A helical minibinder against the ribonuclease P protein component

The starting design was a 70-residue helical minibinder that lay with its first two helices against the protein component of ribonuclease P from Betaproteobacteria. Nothing was measured experimentally: all structures and effects on binding are computational predictions.

Target sequence: MAVAGVDLGFRSEHRLRKTDEFSSVFAFRKTLRGKHFNLLHRPNSAATARIGLVIAKKFVRSAVNRNLIRRIVRESFRLSRSKLPQSDIVVRVSVRMDTPDRHVLRAEIDELFARLT

Starting binder sequence: MNKLSEEERKEIEKEAKKFTKTIIENGIPAIEAYAFLEDIFYDDELPDKKELAKYEKLAKIILKLYKENQ

Co-folded model of the target and the binder:
């Protein structure tokens, strides 16, 4: 009996997983600005675009809301990834959000990713 | 084997110092540096004990270095 589809790995090839990967993007200083998000990016030597998120508690106090924003951004990235350049991307929340609007945030991040293509 | 080896601890200390220096030089406040760690180590899947130990050590060193730079 085999358990189909179970992957016990906790990291994907599409995520930034080390602190130096994050800091390298910030030091490169390439930024696309949205109303709620800044999208920082840097060309990489990996096979694909990779993403990390910066959602400080100062801007989004609720863990439920931080996880909601994470899901919104990661889903948009997943759908956009094949069109994105081979770059490391950091999506940084830049304004306080007490009640995130799913529709507004999704439209914004979709547009930001489209600007990288 | 849940604990970090000495080699892993040394690498984490080196990583934390380099990361913190770069982030401070770019004007990133400590609370956003912790947000990086939250993203790296938070997953919808079961956490790995070794990864949690790495997270805890990185956070401790970053906090110490930011306090020293105030």

On binder helix 1, Glu15 hydrogen-bonded to target Thr19, while Phe19, Thr22 and Ile23 covered a helical stretch of the target comprising Thr19, Ser23 and Phe26. Binder Asn26 hydrogen-bonded to target Arg29, and Ile28, in the following loop, rested on target Phe26.

Binder helix 2 set Ala35, Phe36 and Ile40 against a largely nonpolar patch around target Phe22, Phe26 and Val54. The binder's acidic residues met the target's arginines: Glu32 paired with Arg92, Glu38 with Arg66 and Arg70, Asp39 with Arg70 and Arg74, and Asp43, just past the helix, with Arg15. Each subsequent design was built from the best one so far, the incumbent, and compared with it.

The F19L/E45N variant was predicted to lose a great deal of affinity. Binder Phe19 had lain across target Thr19 and Ser23, whereas Glu45, in a loop, had no stable contact. The variant could not be placed reliably on the target, so its contacts were unknown. Losing the aromatic ring was the more obvious suspect, but the paired mutations could not be separated.

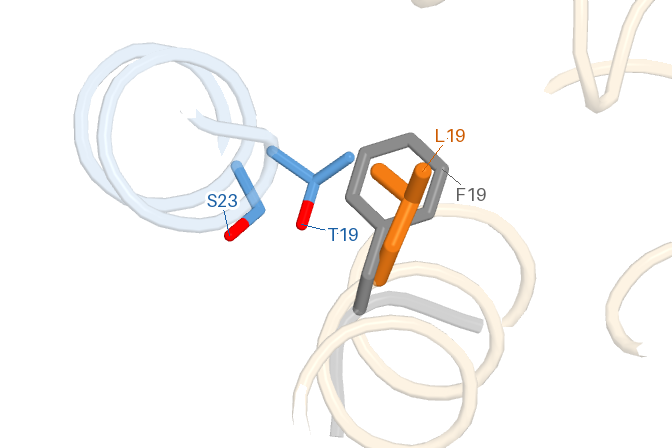
F19L laid onto the earlier design's pose beside target Thr19 and Ser23, with the old side chain gray, the new one orange and target residues blue. Throughout, dashed lines are the polar contacts of just the one model drawn; a bond that most other predictions lack is treated as absent in the text.

If tested, F19V alone would be expected to fall behind the incumbent. This design also lacked a dependable pose. Valine is hydrophobic but short and branched close to the backbone, and it probably could not cover target Thr19 and Ser23 as the broad ring had.

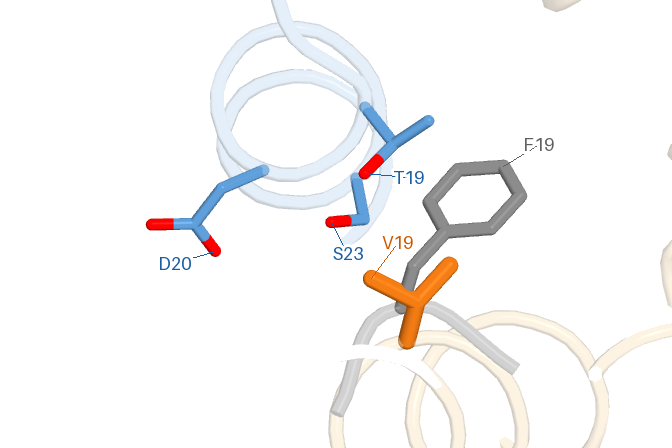
F19V with target Thr19, Asp20 and Ser23.

A35E was assessed as probably a much worse binder. The methyl group of binder Ala35 had fitted against target Val54, Ile55 and Ala56, and with glutamate no convincing complex emerged. Although the target offered many positive charges, this spot likely had neither room for a long side chain nor a way to accommodate a buried carboxylate.

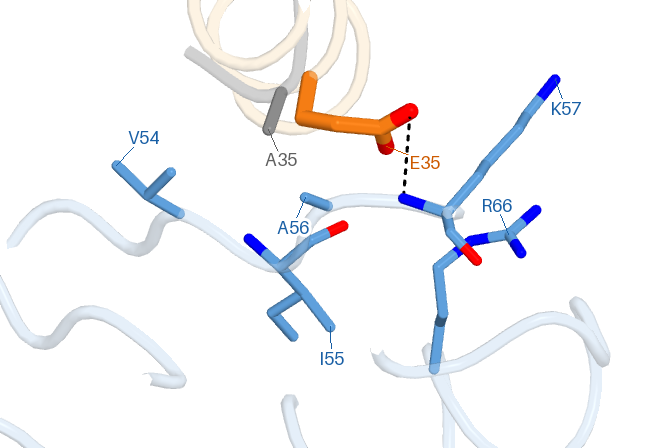
A35E with target Val54, Ile55, Ala56, Lys57 and Arg66.

E15T/L58N weakened predicted binding. Binder Glu15 had packed against target Thr19 and hydrogen-bonded to it, including to its backbone, while Leu58 on helix 3 only grazed the same residue. The variant's pose was uncertain. Threonine may have been too short to keep those bonds, or asparagine may have disturbed the binder's own helix packing.

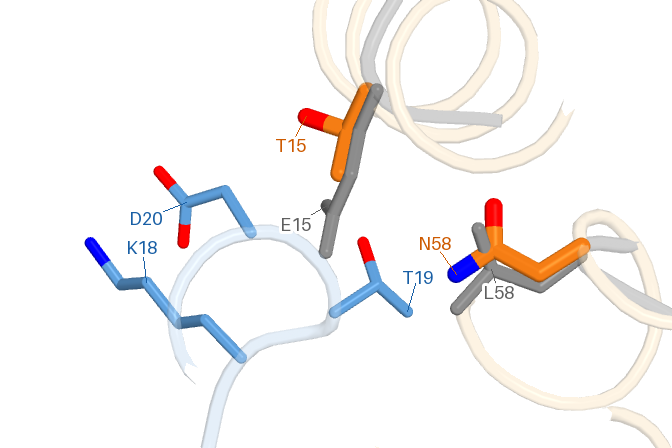
E15T/L58N laid onto the earlier design's pose near target Lys18, Thr19 and Asp20.

Applied to the incumbent, D43G strongly favored binding in the model and was carried forward. Binder Asp43 gave up its salt bridge with target Arg15, and the glycine only brushed Arg15 and Arg74. However, neighboring Asp44 formed a salt bridge with target Arg74, and binder Asn26 gained packing on target Phe26, while Glu15 lost its bond to the target Thr19 backbone. Glycine allows backbone angles that other residues resist, which may have let the loop settle more comfortably.

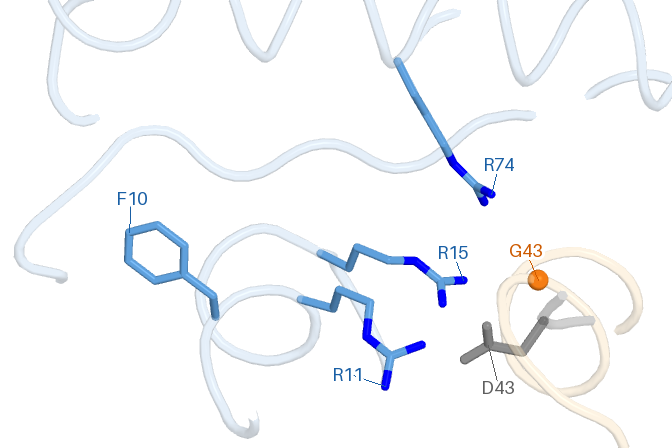
D43G with target Phe10, Arg11, Arg15 and Arg74.

The E32D variant lost substantial predicted affinity. Aspartate kept the salt bridge to target Arg92 but packed on target Val54 instead of Ala56. Binder Phe36 left target Phe26 and Val54 for Thr19, and binder Asn26 also lost target Phe26, although Ile23 picked it up. Holding the same charge pair with a shorter side chain may have pulled the surrounding interface out of its preferred fit.

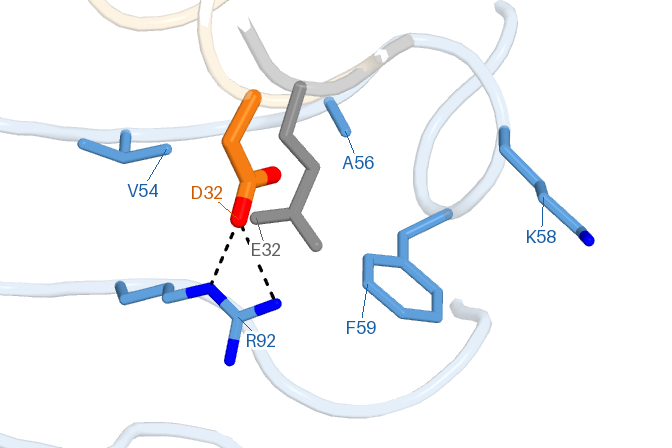
E32D with target Val54, Ala56, Lys58, Phe59 and Arg92.

Y34A would be expected to trail the incumbent in a test. Binder Tyr34 had made only glancing contact with target Lys57, and alanine made no lasting contact. The larger changes lay nearby: binder Ala35 and Phe36 both came off target Val54, and Phe36 again traded target Phe26 for Thr19. The tyrosine may therefore have helped position helix 2 while contributing little directly.

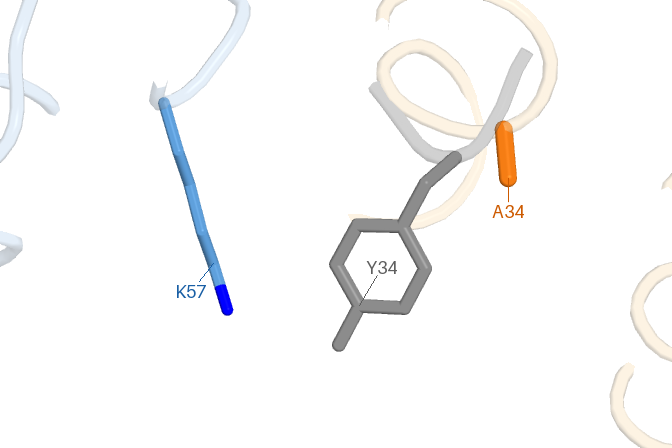
Y34A with target Lys57.

E45K/K54R was judged probably a better binder and became the incumbent. Neither binder position, 45 in the loop or 54 on helix 3, touched the target consistently before or after, and the salt bridge from binder Asp44 to target Arg74 disappeared. The contacts did not explain the gain, and neither mutation could be credited alone.

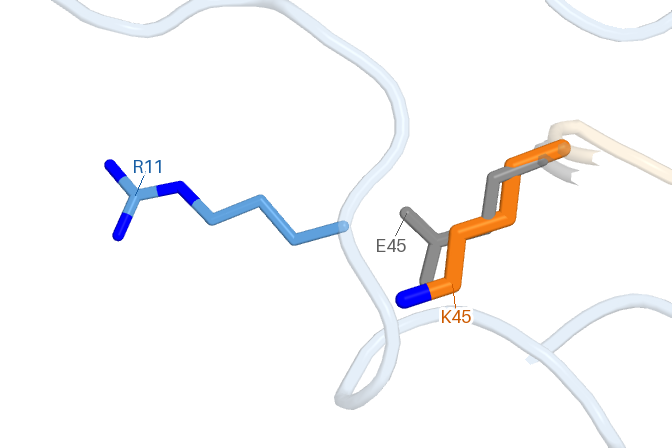
E45K with target Arg11.

E32D, made on this new background, greatly weakened modelled binding. Aspartate again held target Arg92, now packing against it and against target Phe26 and Val54 in place of Ala56. On binder helix 1, Glu15 lost its packing on target Thr19, Phe19 lost Ser23, and Asn26 lost its hydrogen bond to Arg29. The shorter side chain seemed to keep its partner at the expense of contacts elsewhere.

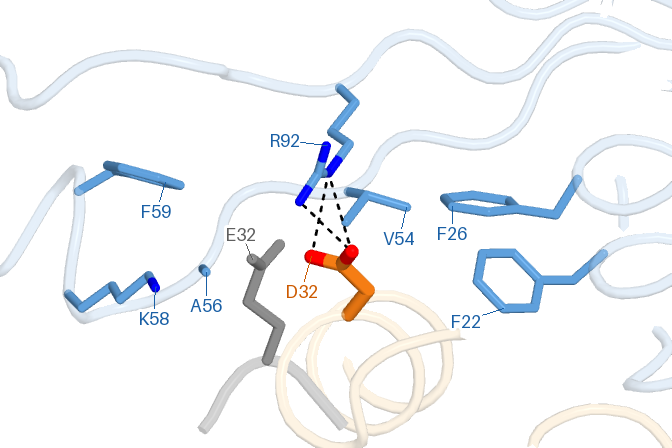
E32D with target residues including Phe26, Val54, Ala56 and Arg92.

Introduced into the incumbent, F36V was predicted to favor binding by a wide margin and was kept. Binder Phe36 had touched target Phe22, Phe26 and Val54, while valine retained only the two aromatic rings. Binder Ile23 gained packing on target Ser23, Asn26 on Ala27, and Ile31 on Ala56, which binder Glu32 no longer touched. The phenylalanine had plausibly been too bulky, and a compact hydrophobic residue let both helices seat better.

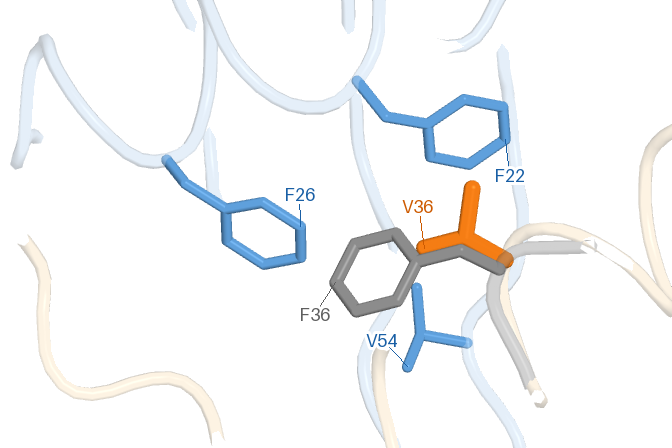
F36V with target Phe22, Phe26 and Val54.

The T22I variant roughly kept its predicted affinity and was not adopted. Threonine and isoleucine at binder position 22 both packed on target Ser23. The two share a branched shape, and the hydroxyl apparently added nothing essential to this contact.

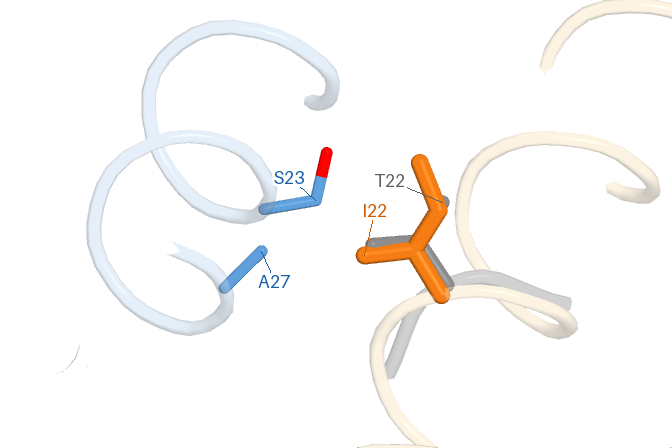
T22I with target Ser23 and Ala27.

In a test, K14E should come out about level with the incumbent, which stayed in place. Neither lysine nor glutamate at this helix 1 position had a persistent target contact. Adding negative charge away from the interface brought no evident benefit, even against an arginine-rich site.

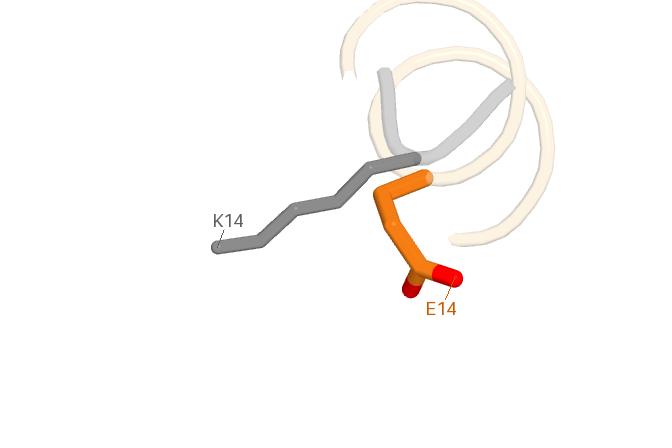
K14E, with no target residue close enough to be drawn.

I31S was probably a neutral change in the model and was set aside. Binder Ile31 had packed on target Ala56, and serine touched target Lys58 instead. This position beside a target loop appeared to accept a small polar residue about as readily as a hydrophobic one.

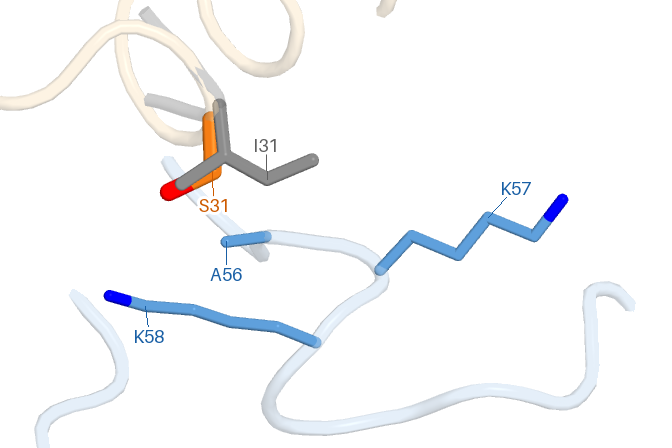
I31S with target Ala56, Lys57 and Lys58.

F19Q sharply weakened computed binding. The binder's ring had still been resting on target Thr19 and Ser23, and with glutamine there was no trustworthy pose. A flexible polar side chain might seem suited to those hydroxyl-bearing residues, but together with the leucine and valine designs, this result suggested that they were better covered by a large, flat surface.

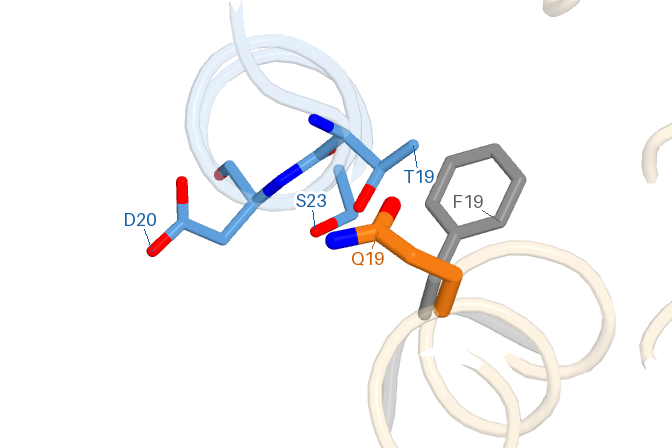
F19Q laid onto the earlier design's pose beside target Thr19, Asp20 and Ser23.

On the same incumbent, I23Q was predicted to disfavor binding. Glutamine replaced binder Ile23's packing on target Ser23 with a hydrogen bond. Meanwhile binder Phe19 lost contact with that serine, and Asn26 lost its bond to target Arg29. The new bond, which has to compete with water, apparently did not repay the lost packing.

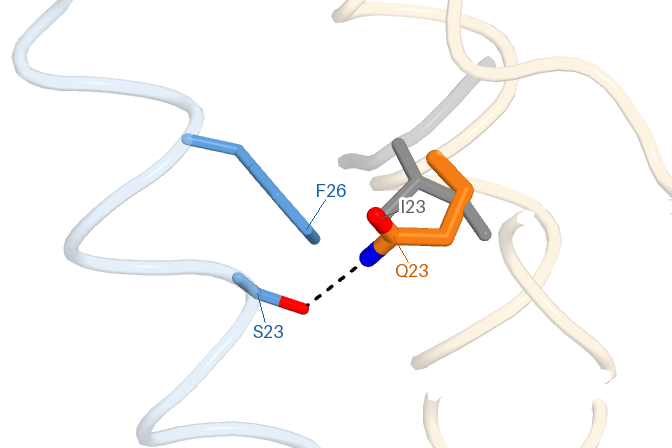
I23Q with target Ser23 and Phe26.

The D39N/I40Y variant suffered a large loss of predicted affinity. Binder Asn39 still touched target Phe22 and hydrogen-bonded to the Leu53 backbone, but lacked the aspartate's salt bridges to Arg70 and Arg74. Binder Ile40 had nestled among target Arg17, Lys18, Thr19 and Phe22, whereas tyrosine merely skimmed Arg17. Both positions lost their backbone hydrogen bonds to target Arg15, and helix 1 shed packing as well. Either the missing charge or the oversized ring could have been responsible, or both.

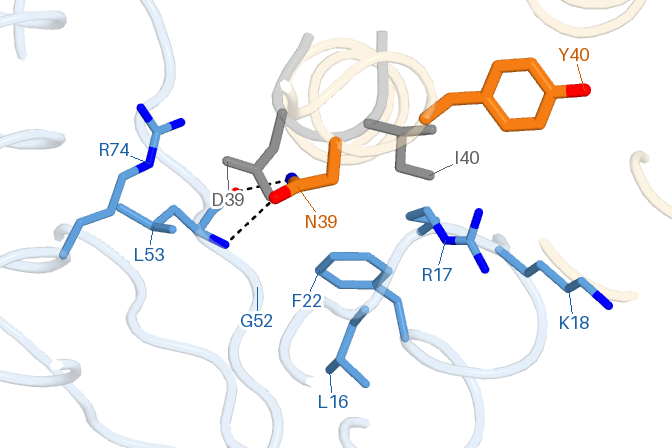
D39N/I40Y with target residues including Arg17, Lys18, Phe22, Leu53 and Arg74.

E32D, now alongside binder Val36, would be expected to test about level with the incumbent, and it was not taken up. Aspartate preserved the salt bridge to target Arg92 and the contact with Val54, losing only glutamate's packing on Arg92. Since F36V alone distinguished this background from the previous one in which E32D was tried, the smaller residue a helical turn away probably gave the shorter acid room to reach its partner without upsetting the interface.

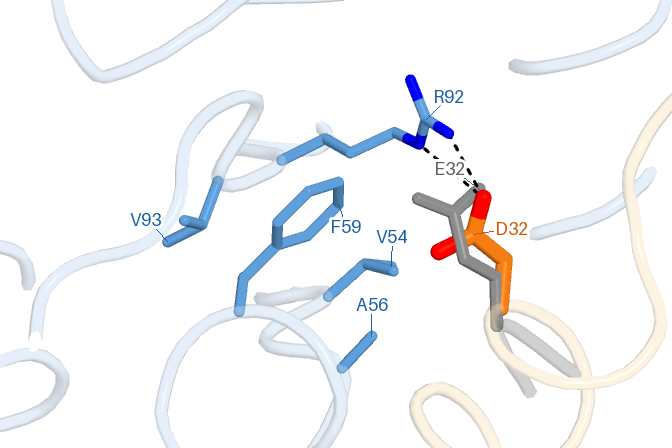
E32D with target Val54, Ala56, Phe59, Arg92 and Val93.

The best design overall carried F36V/D43G/E45K/K54R. It was predicted to bind far better than the starting design, with a confidently modelled interface in which the backbone of binder Gly43 hydrogen-bonded to target Arg74.

Final binder sequence: MNKLSEEERKEIEKEAKKFTKTIIENGIPAIEAYAVLEDIFYGDKLPDKKELARYEKLAKIILKLYKENQ

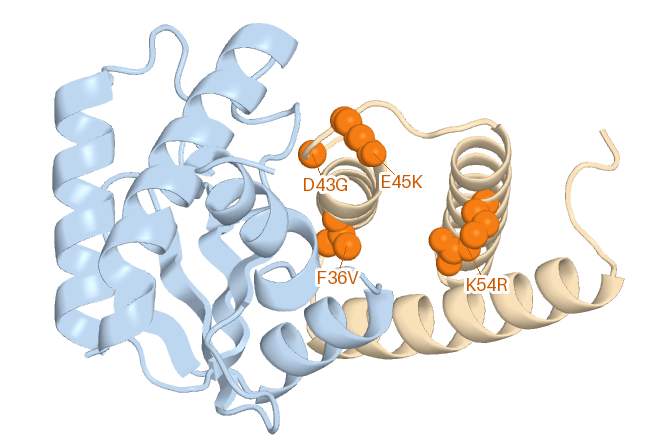
The whole final complex, with the target pale blue, the binder pale orange and side chains that differ from the start shown as orange spheres.

The predictions favored a binder that fitted compact nonpolar residues into the target's hydrophobic patch and placed acids opposite its arginines. On binder helix 2, that meant a small Ala35 against target Val54 to Ala56, and valine rather than phenylalanine at 36 against target Phe22 and Phe26. Binder Asp39, facing target Arg70 and Arg74, and Ile40 beside it were best kept, though they were only changed together. Binder Glu38 paired with target Arg66 and Arg70 but was never varied. For target Arg92, glutamate at binder position 32 was the safer choice, with aspartate tolerated only alongside Val36.

On binder helix 1, the predictions favored aromatic Phe19 and hydrophobic Ile23 over the target's Thr19 and Ser23, with Glu15 bonding to Thr19, although Glu15 was never tested alone. After helix 2, glycine at binder position 43 was preferred to a salt-bridging aspartate, and the Lys45/Arg54 pair helped for no visible reason. Binder positions 14, 22 and 31 tolerated the mutations tried. The changes to avoid were a bulky, charged residue at 35, a smaller or polar residue at 19, a polar one at 23, and trimming Tyr34 to alanine, however slight its direct contact looked.